Researcher: What surface does this 93-residue helical minibinder cover on its target, a formylmethanofuran dehydrogenase subunit E domain-containing protein?

The target sequence: MHKELSHEEALFFLNRFHGHIGPYLVLGYRAGLIANRILGDDPFAKRAHTMTGSKTPISCFTDGVQLGSCCTLGKGNITVSDEGEPRVRFELADGSEGIEVCLTDEAKARIATAHDWDGADRLGRQMLTEPEEELFVINHTIPAPADS

The starting binder: SKRAEEIRKLRKEFRKEYKEERKEIRELYKELYKKLKKTGSEEDYNEIRKELDKKFDELEEKLEKENPKAAKYFKKLRKNYDPIALFFTFFAD

Folding the sequences together gives this model.
């Protein structure tokens, strides 16, 4: 079940789950929304694989991906590899279609300038509403056979 | 930000001013996808990419002549999105 959240609703949702607002969290959330648009918004029909590892701040992207896409640890449809990159692959469960969502170099550079909690919070809030094409690089993929 | 707002305005103008080109691209995709459905082949999948790229080349050339700011925007779209992702994001509706 998906309801499009207002800006304020999304920030409350993200903050309540994650404990604060930052750019990786927000961009992960938006990456999940992109997957819902391209691959469909059925919370049971997709899998996600993020490359963030588990070390903050980059791993905050994976929290956002869960909240945006509904690919979650609890449903067993998200996995994480320890590559230290704010990048995610999504695919339909039947393996027929996928996308990979990365950040633009410009977005990464902006995140690198957010040196404290207040700066990260402000940048995350800004990035929630910025044009998608300024933030993301999106590739369509044919997923590898099962086990990939 | 003022940059983000300018981009939103260009995106709206792009979609409004080039409806005929968008319609042609949707019909092309529909035709190529119908063929892919019949064969299931990787060759037909890659043909979709190739034919979309040809249409995006044509649209880009037209934009360069008619609206250089929109052309710059479209080049950025093409840099960041592969042809099928670009189609589904900006042309499929």
């Amino acid at each position: 079940m998906h309801k499009e959240l207002s800006h304020e609703e999304a920030l409350f949702f993200l903050n309540r789950f994650h404990g604060h607002i930052g750019p990786y969290l927000v961009l992960g959330y938006r990456a999940g929304l992109i997957a819902n648009r391209i691959l469909g918004d059925d919370p049971f029909a997709k899998r996600a694989h993020t490359m963030t590892g588990s070390k903050t701040p980059i791993s905050c992207f994976t929290d956002g991906v869960q909240l945006g896409s509904c690919c979650t640890l609890g449903k067993g449809n998200i996995t994480v590899s320890d590559e230290g990159e704010p990048r995610v692959r999504f695919e339909l469960a039947d393996g027929s279609e996928g996308i990979e969502v990365c950040l633009t170099d410009e977005a990464k550079a902006r995140i690198a300038t957010a040196h404290d909690w207040d700066g990260a919070d402000r940048l995350g809030r800004q990035m929630l509403t910025e044009p998608e094409e300024e933030l993301f690089v999106i590739n369509h993929t044919i997923p590898a056979p099962a086990d990939s | 930000s003022k940059r983000a707002e300018e981009i939103r305005k260009l995106r709206k103008e792009f979609r409004k001013e080039y409806k005929e080109e968008r319609k042609e691209i949707r019909e092309l995709y529909k035709e190529l996808y119908k063929k892919l459905k019949k064969t299931g082949s990787e060759e037909d999948y890659n043909e979709i990419r190739k034919e979309l790229d040809k249409k995006f080349d044509e649209l880009e050339e037209k934009l360069e002549k008619e609206n250089p700011k929109a052309a710059k925007y479209f080049k950025k779209l093409r840099k960041n999105y592969d042809p099928i992702a670009l189609f589904f994001t900006f042309f499929a509706d």

Modeller: It covers an acidic stretch, target E132, E133 and E134, the strand that follows through H140, and nearby target R37 and I38. All structures and binding changes here are computed, with no confirmation by measurement. Each trial alters the template, meaning the best design so far.

Researcher: Would you keep or drop F87→Y, F88→K and F90→G, all in the binder's fifth helix?

Modeller: Keep them; predicted binding improves greatly, and this becomes the template. K88 rests against target I38 as the phenylalanine does, and adds a salt bridge to target E97. G90 gives up contact with target E133, and position 87 has no steady partner either way. The new charge pair plausibly helps, but its share isn't isolated.

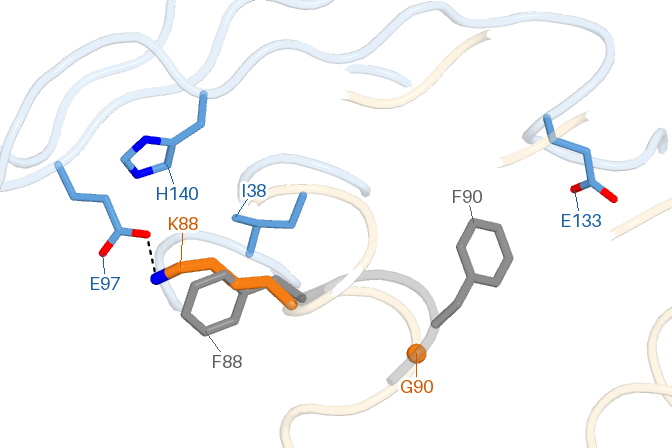
F88→K and F90→G with target I38, E97, E133 and H140, old side chains in gray, new in orange and target residues in blue. Throughout, dashed lines are the polar contacts of just the one model drawn; the description keeps to bonds found in a majority of the models.

Researcher: Does a variant with S1→N and K62→L bind more or less avidly than the template in the predictions?

Modeller: About equally, by prediction, so the template stays. Either residue at the binder's tip only grazes target T129, and position 62, in the third helix, makes no lasting target contact.

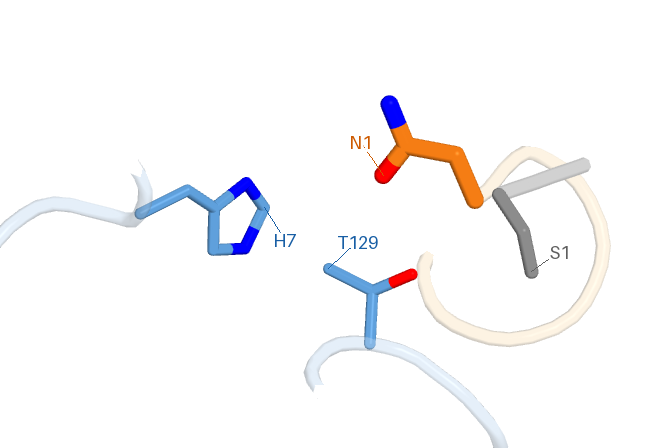
S1→N with target H7 and T129.

Researcher: Are R3→D, R11→T and I84→T expected to increase affinity?

Modeller: No; a large decrease is expected, and the variant cannot be placed reliably. In the template, first-helix R3 and R11 pair with target E134 and E133, while I84 lies against target H140. Removing two positive charges and adding a negative one probably suits this acidic patch poorly.

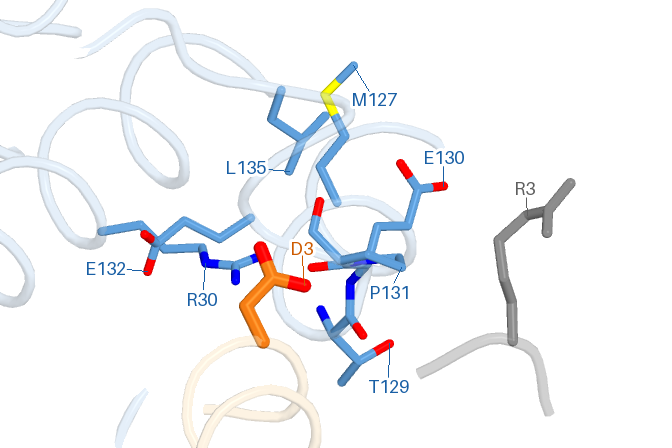
R3→D overlaid on the template's pose, with target R30, T129, E130, P131 and E132.

Researcher: Would you keep Y81→H with T89→W?

Modeller: Drop them; predicted binding suffers badly, with no dependable binding arrangement. Binder Y81, in the loop before the fifth helix, hydrogen-bonds to target E132 and nestles against target E133 and I138. Binder T89 hydrogen-bonds to target R37. Histidine may not reach as far, and tryptophan may crowd its site.

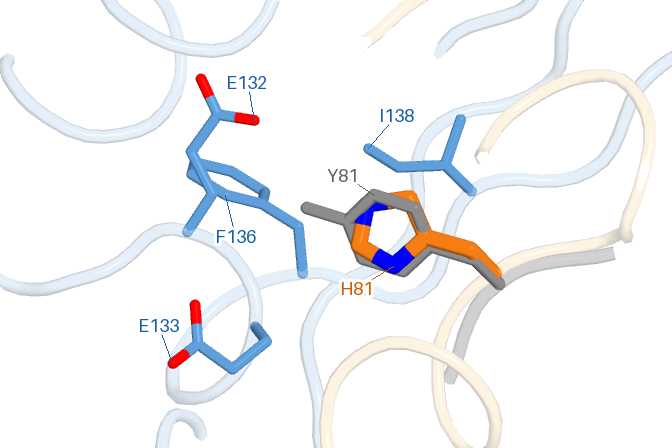
Y81→H with target E132, E133, F136 and I138.

Researcher: With A4→L and K88→E, is modelled binding tighter or weaker?

Modeller: Much weaker in the model. Binder L4 gains contact with target E130. E88 still leans on target I38, but the salt bridge to target E97 disappears. Repulsion between the two glutamates is a reasonable inference, although the bulkier leucine could also contribute.

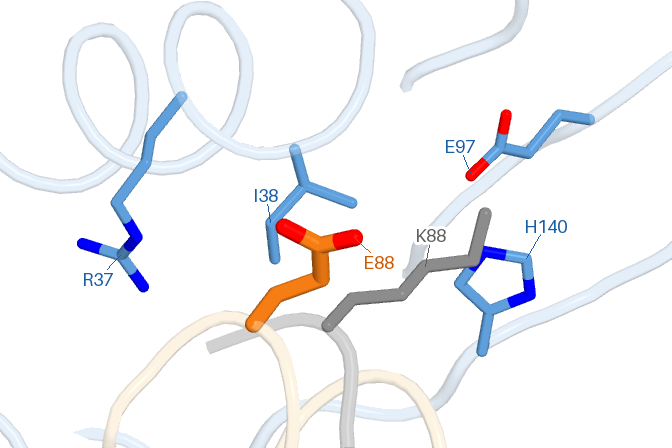
K88→E with target R37, I38, E97 and H140.

Researcher: Should we expect higher affinity from Y45→F, Y73→F and K79→L?

Modeller: No; a decrease is expected. In the third helix, F45 keeps a ring against target H140 but lacks the hydroxyl that bonds to the backbone of target A144. In the fourth, F73 sits closer to target E133, and L79 loses a glancing contact with target E106. The missing hydrogen bond may explain part of the cost.

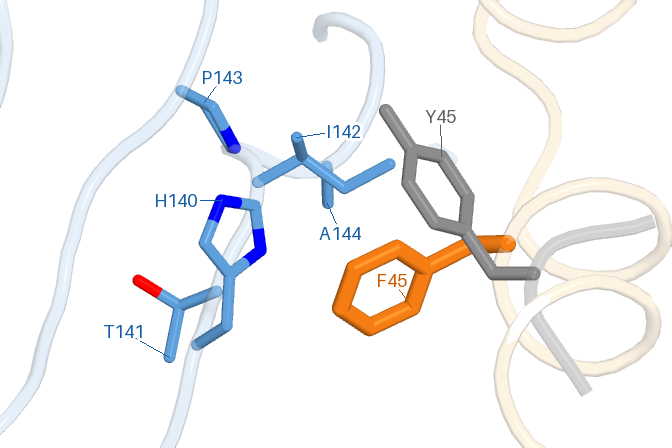
Y45→F with target H140, I142, P143 and A144.

Researcher: Do L36→Y and G90→F stay or go?

Modeller: They stay; predicted binding improves, giving a new template. Y36, in the second helix, now brushes target S96 and I142, and the restored F90 brushes target E133. Elsewhere, binder Y45 and Y73 gain hydrogen bonds to target H140 and E133, respectively. The added rings may help by settling neighbouring contacts, since their own are light.

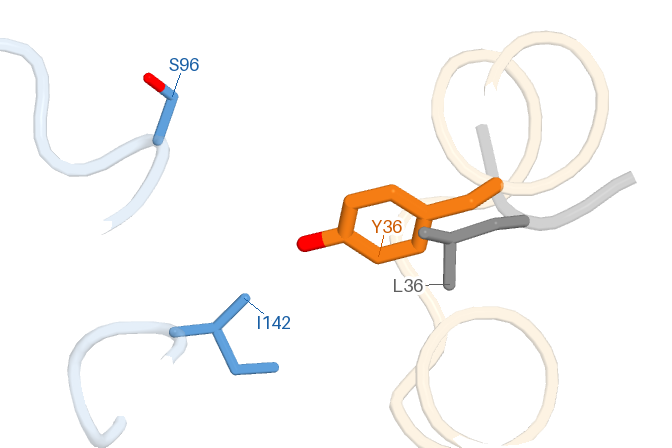
L36→Y with target S96 and I142.

Researcher: Is binding predicted to be more or less avid with R3→L, Y81→F and F90→R?

Modeller: Far less avid, as predicted, and the binder's placement becomes uncertain. Leucine cannot reproduce R3's salt bridge to target E134, and phenylalanine lacks the hydroxyl Y81 offers target E132. Either loss could matter, as could the arginine replacing F90's light contact.

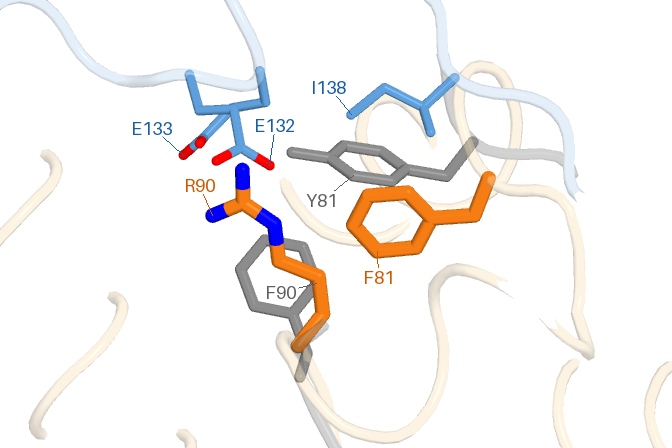
Y81→F and F90→R overlaid on the template's pose, with target E132, E133 and I138.

Researcher: Are Y73→F, L77→E and Y81→F expected to raise affinity?

Modeller: No; a steep fall is expected, with no trustworthy pose to inspect. All three template residues press against target E133. The replacements remove the hydroxyls bonding to target E133 and E132, and put a negative charge beside those glutamates, where it is probably repelled.

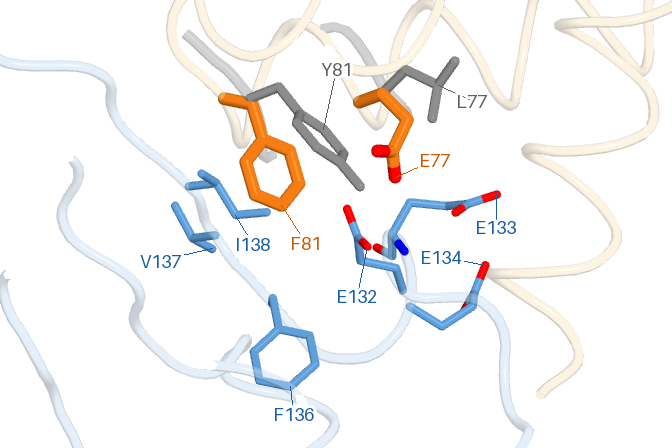
Y81→F and L77→E overlaid on the template's pose, with target E132, E133, E134 and I138.

Researcher: Would you keep or drop R11→K, Y36→Q and Y73→H?

Modeller: Drop them; computed binding suffers greatly. K11 is still positive, yet loses the salt bridge to target E133. H73 keeps a hydrogen bond to that glutamate without the tyrosine's packing, and Q36 has no stable target contact. This suggests that reach and shape matter around target E133, alongside charge.

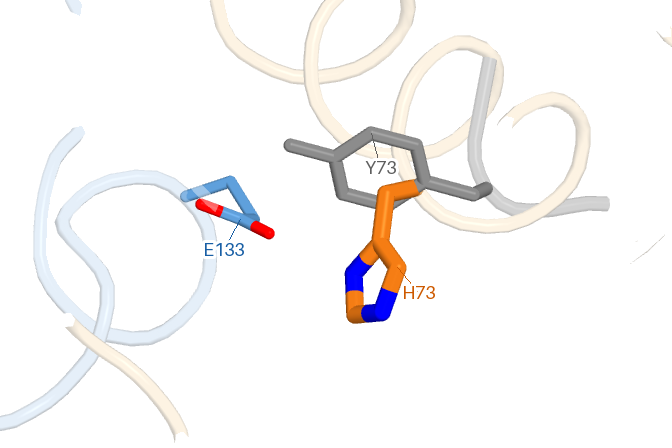
Y73→H with target E133.

Researcher: Do G40→K and I48→L make modelled binding tighter or weaker?

Modeller: Tighter in the model, and this variant becomes the template. Neither loop position 40 nor third-helix position 48 holds steady contact with the target, before or after. Binder Y36 settles against target I142, while binder K88 leaves target H140. These contacts don't clearly explain the gain.

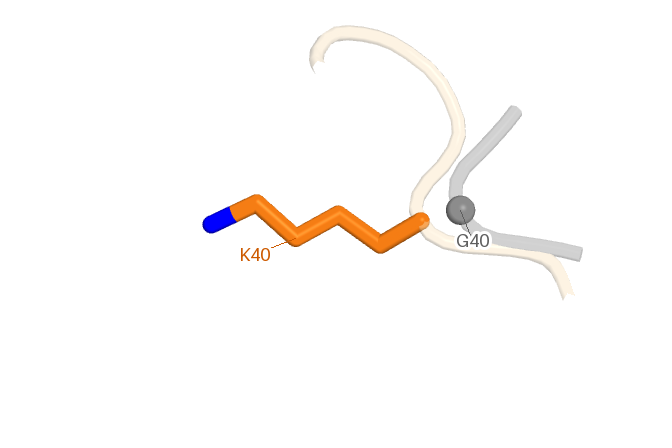
G40→K, with no target residue close enough to draw.

Researcher: Is an affinity increase expected from R3→E and I7→R?

Modeller: No; a decrease is expected. Binder R3's salt bridge to target E134 goes, as does I7's packing against target P131, E133 and E134. Neither newcomer finds a steady partner. Arginine's charge apparently doesn't substitute for a compact hydrophobic fit here, though the charge reversal may share the blame.

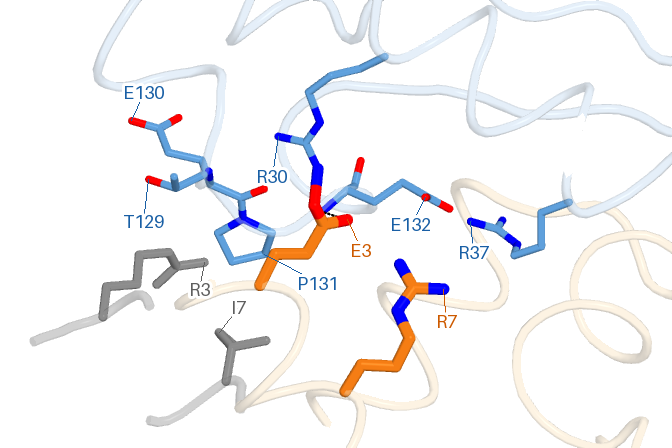
I7→R and R3→E, the old binder overlaid on the new pose, with target T129, E130, P131 and E132.

Researcher: Would you carry K19→P, E51→F and F90→L forward?

Modeller: No; predicted binding suffers severely. Binder positions 19 and 51 have no steady target contacts, and L90 loses only a faint one with target E133. Yet the binder shifts, losing first-helix contacts with target P131 and E134. Since even glycine is tolerated at 90, I suspect proline distorts the second helix.

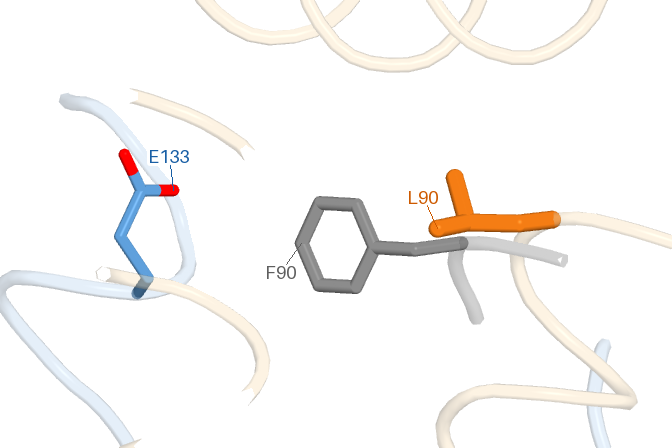
F90→L with target E133.

Researcher: With R8→Q, Y81→S and T89→A, is predicted binding more or less avid?

Modeller: The prediction is much less avid, with no well-defined complex. In the template, these residues hydrogen-bond to the target's T129 backbone, E132 and R37, respectively. Serine also cannot cover target I138 as tyrosine does. Weakening several separate anchors together probably accounts for the loss.

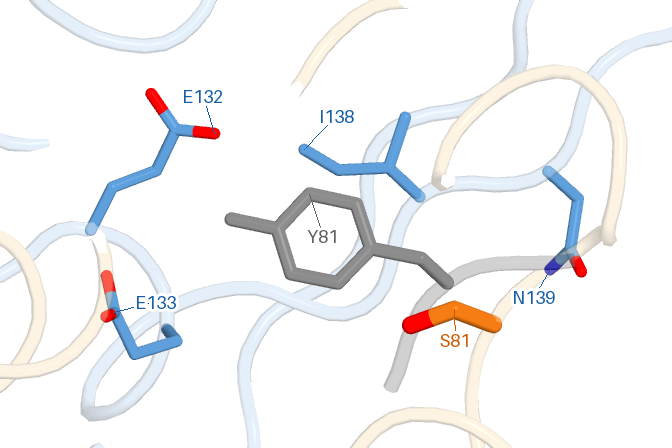
Y81→S overlaid on the template's pose, with target E132, E133, I138 and N139.

Researcher: Are K76→R and Y81→I expected to increase affinity?

Modeller: No; a decrease is expected. Binder position 76 switches its salt bridge from target E134 to E133. I81 retains contact with target I138 but loses target E132 and E133. Hydrophobic bulk seems to do only part of tyrosine's job, though the effect of R76 can't be separated.

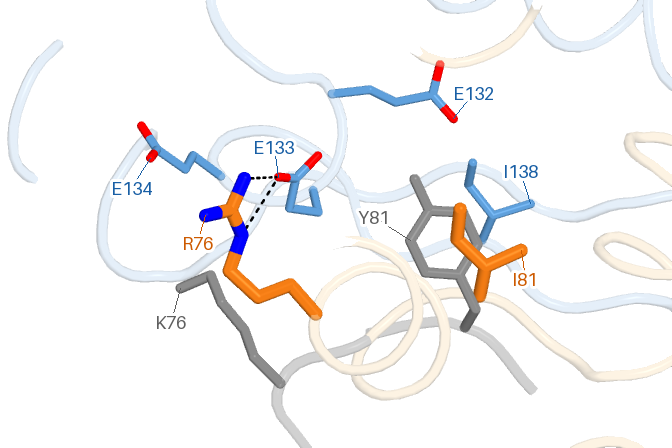
Y81→I and K76→R with target E132, E133, E134 and I138.

Researcher: Which design is best overall?

Modeller: The template carrying L36→Y, G40→K, I48→L, F87→Y and F88→K, with F90 restored. It is predicted to bind far better than the start, through a confidently modelled interface.

Its sequence: SKRAEEIRKLRKEFRKEYKEERKEIRELYKELYKKYKKTKSEEDYNELRKELDKKFDELEEKLEKENPKAAKYFKKLRKNYDPIALYKTFFAD

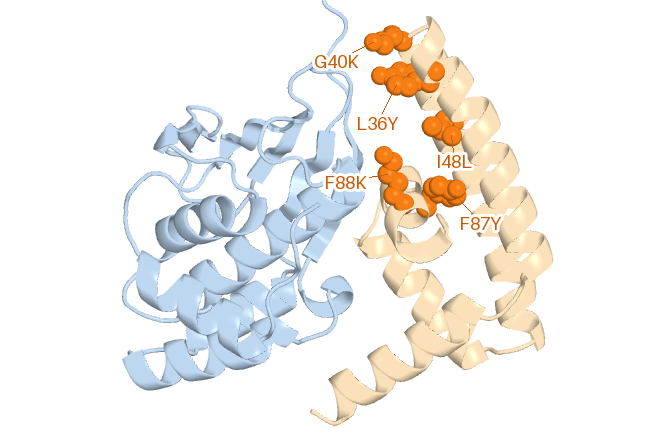
The whole final complex, target pale blue and binder pale orange, with side chains that differ from the start as orange spheres.

Researcher: What does this target want from a binder?

Modeller: The predictions favor positive charges and hydroxyl-bearing rings around its glutamates. Binder R3 and K76 pair with target E134, R11 and Y73 engage target E133, and Y81 bonds to target E132 while covering target I138. Hydrophobic binder I7 and L77 pack beside them.

Along the strand, binder N80 and D82 make backbone hydrogen bonds with target I138, though neither is varied, and binder Y45 and I84 hold target H140. At the edges, binder Y36 meets target S96 and I142, T89 bonds to target R37, and K88 rests on target I38. In the final model, target E97 bonds to binder Y33 instead of K88.

The predictions disfavor acidic residues at binder positions 3, 77 and 88, replacing the interface tyrosines or R11, and proline within the second helix. Because the replacements come in groups, each single-position preference remains an inference.